The target is the bleomycin resistance protein.

Target sequence: MDKMNPLVPELIVTDLAQSLAFYCNVLGFHIEYQRPEDKFAFLSFHGSQLMLEQDDLSDSPWRVGPLEQPFGRGLNLSIQCPDVRALAAAISQAGLALRKPIEERWYRQDDHSHGELNCLLQDPDGYLLRFTQSLGLIANTQLPSD

Starting binder sequence: SMTYEQAMERLRERTKESLELFREYLRQNGITGERAREAEEARKRVLRANFDAEREAIREEFRRRQ

Backbone model:
Amino acid sequence: MDKMNPLVPELIVTDLAQSLAFYCNVLGFHIEYQRPEDKFAFLSFHGSQLMLEQDDLSDSPWRVGPLEQPFGRGLNLSIQCPDVRALAAAISQAGLALRKPIEERWYRQDDHSHGELNCLLQDPDGYLLRFTQSLGLIANTQLPSD
Amino acid sequence: SMTYEQAMERLRERTKESLELFREYLRQNGITGERAREAEEARKRVLRANFDAEREAIREEFRRRQ
Repeated sequence: MDKMNPLVPELIVTDLAQSLAFYCNVLGFHIEYQRPEDKFAFLSFHGSQLMLEQDDLSDSPWRVGPLEQPFGRGLNLSIQCPDVRALAAAISQAGLALRKPIEERWYRQDDHSHGELNCLLQDPDGYLLRFTQSLGLIANTQLPSD
Repeated sequence: SMTYEQAMERLRERTKESLELFREYLRQNGITGERAREAEEARKRVLRANFDAEREAIREEFRRRQ
């Protein structure tokens, strides 16, 4: 197994099998390891890592309050993706809808600009995912005109 | 701990598994015919991009060991 990243989010999910189908079968995440007896899975996607655990409805310190969908209100996970256009197409062809379609943004940094493509998607419990692809840095004289 | 060849073999196996898992999803959700072919083509583009990026990461890791 690859080394654990310094930050790894863990999401409580309502149905681990459903979440695994979404993340692995549709999006292409990989299961690094899992503990079926704990209904727990550790996933990776091009260097990003994510833990999923099914809600067992027990009272525990992990549940800071009642869980109501959409989960993760106010949180989004920015996940780097080598080809956001291809990912968005695969999501659409799997019959799923993006929350926000692909958007190209350029951010000025002095005499250069940094670009990215991104799109938004919610998982089965409503957790917000932002997939991003870096377009690199270009001089401001090379920016596309409107 | 992994050799270059072991890392590349794992990458190839995972790429193949990801495609099959996606095909399984399409079948289970009744997506067939032209829709399935289009979905699979889009998925192969994702898999190609991920494979190329991971291969470069593997090459860089083993280059640093020299």

Every structure and outcome described here was computed, and none was measured in an experiment.

## Round 1: positions 10, 21 and 24

With arginine 10 changed to leucine, leucine 21 to isoleucine and glutamate 24 to aspartate, the binder's predicted affinity fell sharply. In the starting design, all on helix 1, Arg10 formed a salt bridge with target Asp2, Leu21 packed against target Asn25 and made a backbone hydrogen bond to it, and Glu24 grazed the same residue. The variant had no reliable docked position. Isoleucine and aspartate both suit helices less well than the residues they replaced, but no single mutation could be blamed.

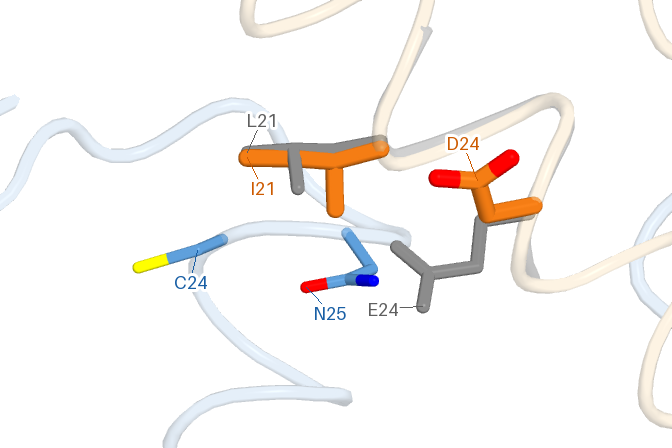
Leucine 21 to isoleucine and glutamate 24 to aspartate, overlaid on the parent's pose near target Cys24 and Asn25, with old side chains gray, new ones orange and target residues blue. Dashes in these pictures mark polar contacts in a single prediction; the text counts only contacts that most of the models share.

## Round 2: positions 18, 31 and 50

Changing serine 18 to asparagine, isoleucine 31 to phenylalanine and asparagine 50 to tryptophan was likely a large improvement. On helix 2, Asn50 had only brushed target Phe45 and Pro82, whereas Trp50 packed against both and against His46, Cys81 and Leu87. The broad indole ring plausibly filled a largely hydrophobic patch, though its share of the gain was not isolated. In the binder's loop, Phe31 took over the contact with target Ala94, while Asn18 on helix 1 stayed peripheral. Binder Arg14 and Tyr25 also gained hydrogen bonds. This design became the parent.

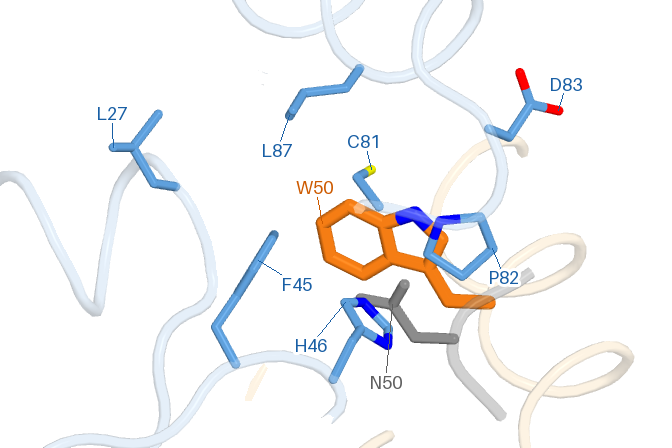
Asparagine 50 to tryptophan, with target Leu27, Phe45, His46, Cys81, Pro82, Asp83 and Leu87.

## Round 3: positions 14, 17 and 25

With arginine 14 changed to asparagine, glutamate 17 to serine and tyrosine 25 to proline, predicted binding was far weaker than the parent's. Binder Arg14 had packed on and hydrogen-bonded to target His30 and formed a salt bridge with Glu32, while binder Glu17 only skimmed His30. Binder Tyr25 had rested on target Val26 and Ala94. No convincing complex emerged. Asparagine lacks arginine's reach and charge, and proline tends to break a helix, so either could have been responsible.

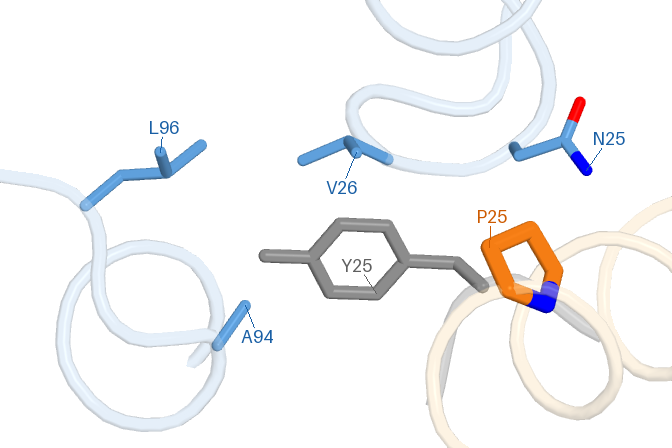
Tyrosine 25 to proline, overlaid on the parent's pose beside target Asn25, Val26, Ala94 and Leu96.

## Round 4: position 46

With valine 46 changed to methionine, predicted affinity stayed about where it was. Both side chains packed from helix 2 against target Ala86 and Leu87, and binder Ala42 lost its contact with target Ala90. The longer side chain found no new partners in this setting, and the parent was retained.

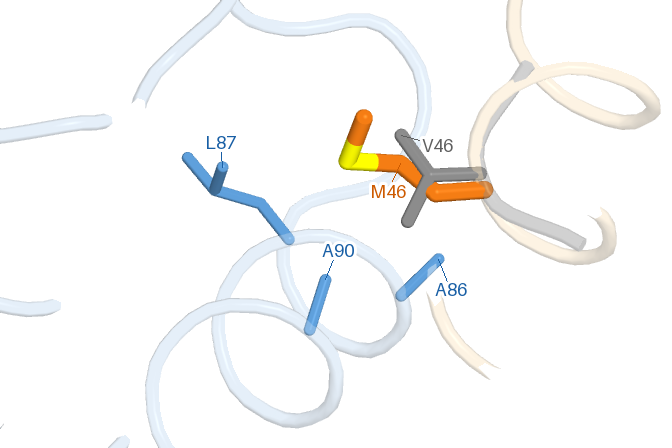
Valine 46 to methionine, with target Ala86, Leu87 and Ala90.

## Round 5: position 25

Changing tyrosine 25 to methionine was likely a major setback. The binder's tyrosine had packed against target Val26 and Ala94 and hydrogen-bonded to the Ala94 backbone, whereas the methionine variant could not be docked with confidence. Methionine is hydrophobic but has neither a rigid ring nor a hydroxyl, which suggested that a greasy side chain alone was not enough here.

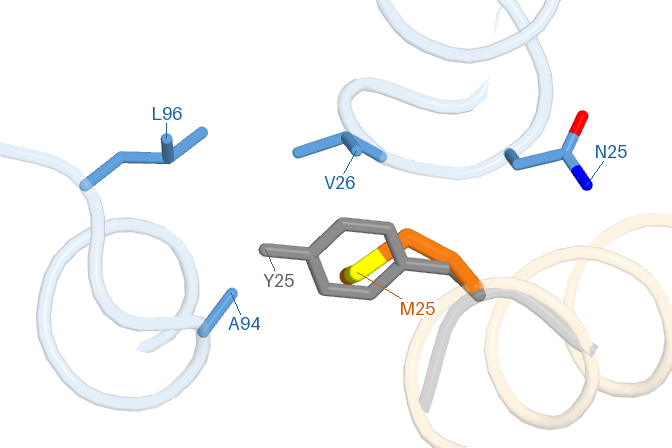
Tyrosine 25 to methionine, overlaid on the parent's pose near target Asn25, Val26, Ala94 and Leu96.

## Round 6: position 25

With tryptophan in place of tyrosine 25, modelled binding was weaker than the parent's. Binder Trp25 kept the packing on target Val26 and Ala94 and added Asn25, but lost the hydrogen bond to the Ala94 backbone. Since it cost less than methionine, I inferred that an aromatic ring did part of the job and tyrosine's hydroxyl or closer fit did the rest.

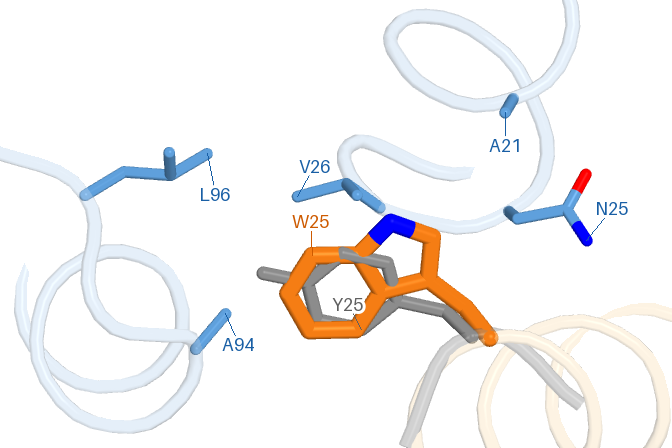
Tyrosine 25 to tryptophan, with target Ala21, Asn25, Val26, Ala94 and Leu96.

## Round 7: position 54

With glutamate 54 changed to glutamine, predicted affinity dropped steeply. Glu54, on helix 2, had packed against target His46 and hydrogen-bonded to it, and the variant had no dependable binding mode. Glutamine is nearly the same shape and can still form hydrogen bonds, so the lost negative charge may have mattered, to the interface or to the binder's own fold. The contacts alone did not explain so large a loss.

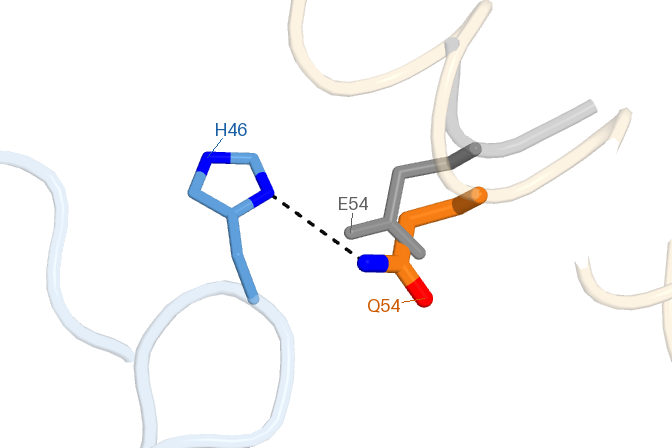
Glutamate 54 to glutamine, beside target His46.

## Round 8: position 46

Changing valine 46 to arginine was likely a severe setback. Binder Val46 had sat against the nonpolar side chains of target Ala86 and Leu87, and with arginine the complex became uncertain. Methionine had been tolerated, so the probable trouble was burying a bulky charged group rather than length alone.

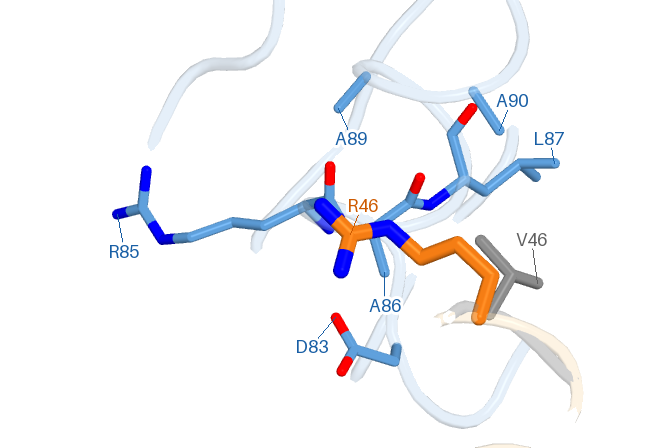
Valine 46 to arginine, overlaid on the parent's pose near target Asp83, Arg85, Ala86, Leu87, Ala89 and Ala90.

## Round 9: positions 31, 38 and 54

With phenylalanine 31 returned to isoleucine, glutamate 38 changed to lysine and glutamate 54 to aspartate, predicted binding was much weaker than the parent's. Binder Ile31 had no lasting target contact where Phe31 had packed on target Ala94. Lys38 on helix 2 merely grazed target Gln93, as the glutamate had. Binder Asp54 kept the hydrogen bond to target His46 but lost the packing. Two side chains had shortened and a charge had reversed, and their effects could not be separated.

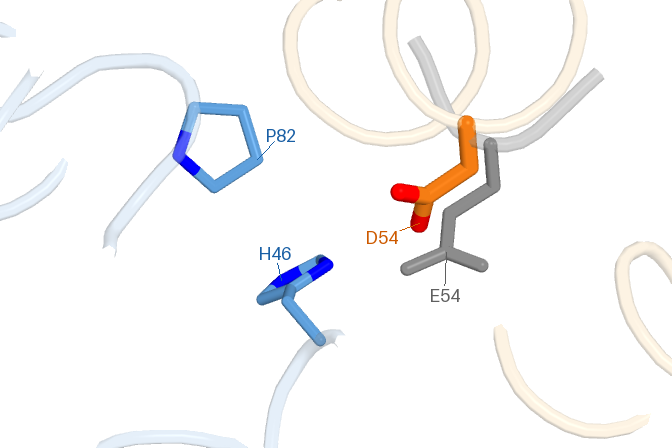
Glutamate 54 to aspartate, with target His46 and Pro82.

## Round 10: position 43

With arginine 43 changed to phenylalanine, predicted affinity rose. Arg43, on helix 2, had hydrogen-bonded to the backbone of target Asn25 and Val26, while Phe43 only lightly touched those residues and Ala90. Elsewhere, binder Trp50 gained packing on target Asp83, and binder Arg14 lost its hydrogen bond to target His30. These contacts did not readily explain the gain, though removing a charge from beside a nonpolar surface may have helped. The mutation was carried forward.

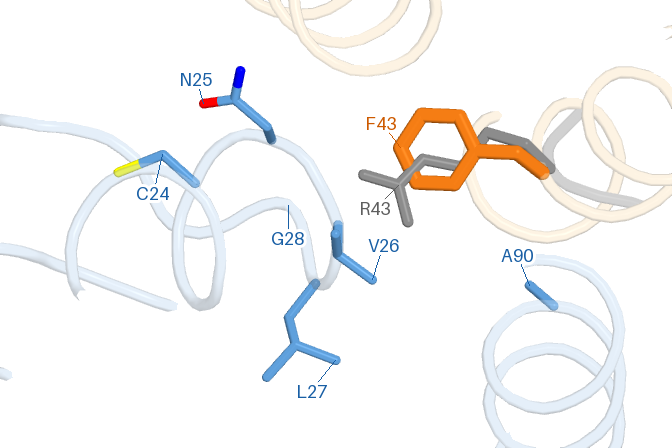
Arginine 43 to phenylalanine, with target Cys24, Asn25, Val26, Leu27, Gly28 and Ala90.

## Round 11: position 46

Changing valine 46 to methionine, now alongside Phe43, was likely an improvement. In this parent the valine packed only on target Ala86, whereas methionine reached Leu27, Ala86, Leu87 and Ala90. The same mutation had made little difference in round 4, so replacing binder Arg43 had apparently let the flexible side chain settle into this hydrophobic patch. Binder Asn18 gained a hydrogen bond to the target Gly28 backbone, while binder Glu54 lost its bond to target His46 and binder Ala42 left target Ala90. This variant became the parent.

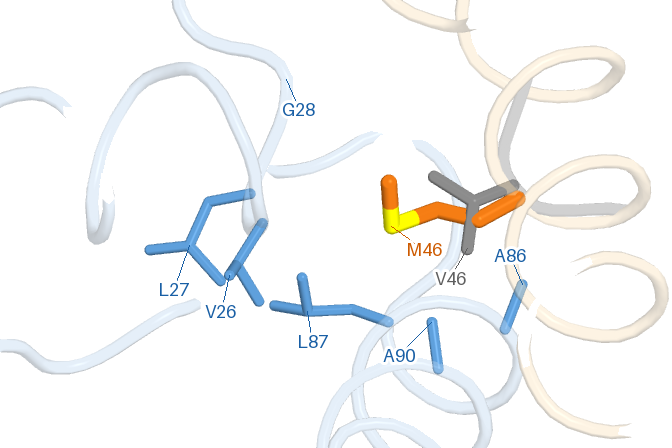
Valine 46 to methionine, with target Val26, Leu27, Gly28, Ala86, Leu87 and Ala90.

## Round 12: position 42

With phenylalanine in place of alanine 42, computed binding was far weaker than the parent's. The alanine had packed from helix 2 against target Gln93, and the variant yielded no trustworthy pose. The two helices probably lay too close together here to admit a ring.

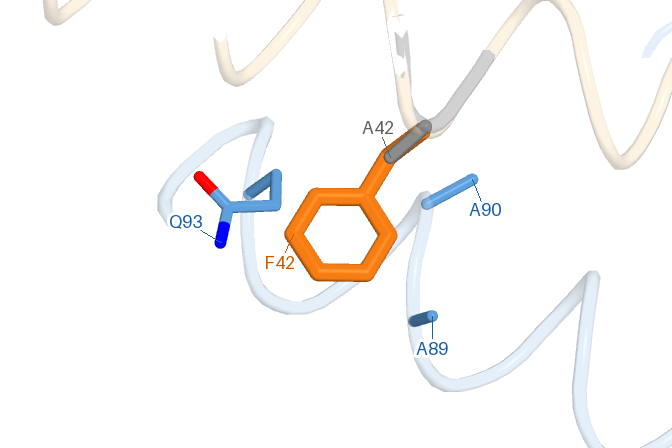
Alanine 42 to phenylalanine, overlaid on the parent's pose against target Ala89, Ala90 and Gln93.

## Round 13: positions 14, 24 and 42

With arginine 14 changed to tyrosine, glutamate 24 to methionine and alanine 42 to leucine, predicted affinity fell a long way. Binder Tyr14 still packed on target His30 but gave up the salt bridge to Glu32, and binder Met24 remained marginal beside target Asn25. Binder Leu42 added target Ala89 and Ala90 to its Gln93 contact, and binder Glu38 and Phe43 gained contacts too. The extra packing did not rescue the design, which may have suffered from the lost salt bridge, crowding at position 42, or both.

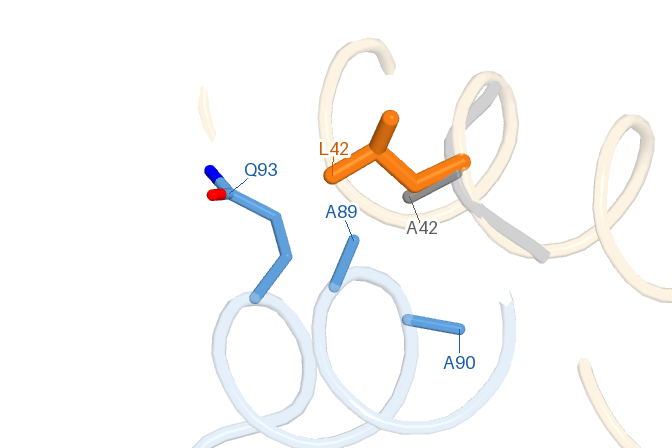
Alanine 42 to leucine, with target Ala89, Ala90 and Gln93.

## Round 14: position 38

Changing glutamate 38 to asparagine was likely a wash. Both binder side chains made only glancing contact with target Gln93, so this position at the rim seemed to need neither glutamate's charge nor its length. The parent stood.

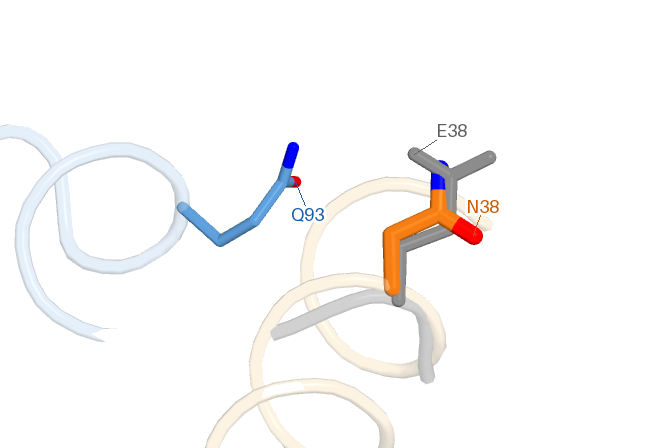
Glutamate 38 to asparagine, beside target Gln93.

## Round 15: position 18

With asparagine 18 returned to serine, predicted binding was about the same as the parent's. Binder Asn18 had hydrogen-bonded to the target Gly28 backbone, whereas serine just brushed target His30. That bond was apparently worth little, perhaps because water could satisfy the same groups. Asn18 was kept.

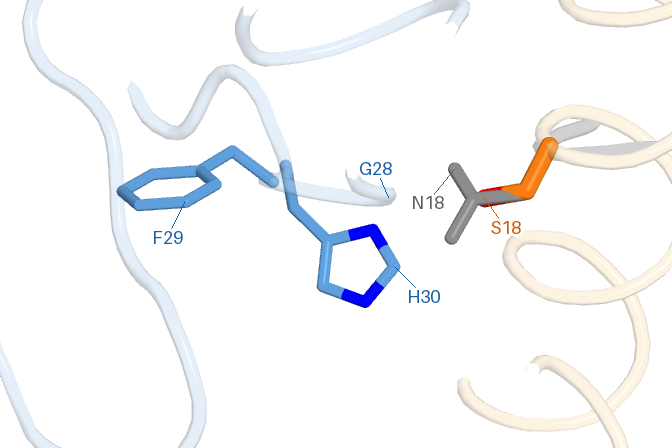
Asparagine 18 to serine, with target Gly28, Phe29 and His30.

## Round 16: position 10

With arginine 10 changed to leucine, predicted affinity was essentially unchanged, and the parent was kept. Neither binder side chain held a persistent target contact, and the Asn18 bond to target Gly28 disappeared, again without evident cost. The starting design's salt bridge to target Asp2 was already absent, so this did not settle the mutation's part in round 1.

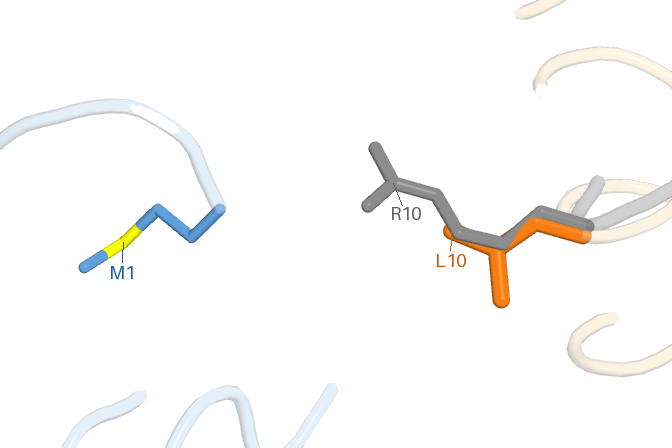
Arginine 10 to leucine, near target Met1.

## The final design

The best design came from round 11 and carried serine 18 to asparagine, isoleucine 31 to phenylalanine, arginine 43 to phenylalanine, valine 46 to methionine and asparagine 50 to tryptophan. It had a confidently modelled interface and was predicted to bind far better than the starting design.

Final sequence: SMTYEQAMERLRERTKENLELFREYLRQNGFTGERAREAEEAFKRMLRAWFDAEREAIREEFRRRQ

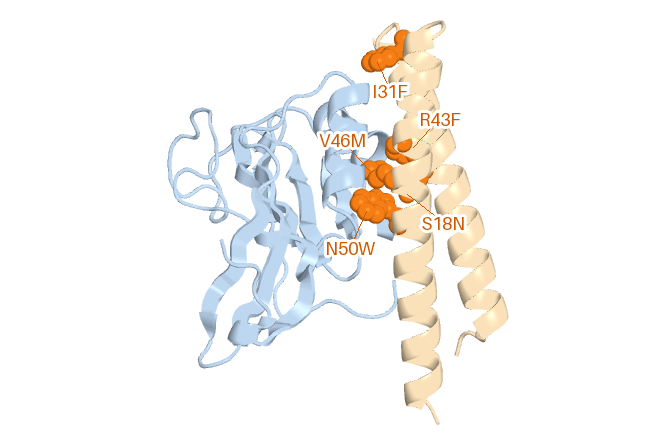
The whole final complex, with the target pale blue, the binder pale orange and side chains that differ from the start as orange spheres.

The predictions favored a hydrophobic anchor on the binder's helix 2. Trp50 covered target Phe45, His46, Cys81, Pro82, Asp83 and Leu87 and hydrogen-bonded to the Leu27 backbone. Next to it, flexible Met46 filled the patch around target Leu27, Ala86, Leu87 and Ala90, but paid off only with phenylalanine at position 43.

On helix 1 they favored tyrosine at position 25, for its packing on target Val26 and Ala94 and its hydrogen bond to the Ala94 backbone. Binder Phe22 and Phe31 also met target Ala94, Leu21 lay against target Asn25, and Arg14 paired with target Glu32, though none of these was tested alone. Positions 10, 18 and 38 tolerated the single substitutions tried.

The predictions argued against arginine at binder position 46, bulk at 42 where alanine fitted against target Gln93, replacing Tyr25, and neutralizing Glu54, although the reason for that last sensitivity remained unclear.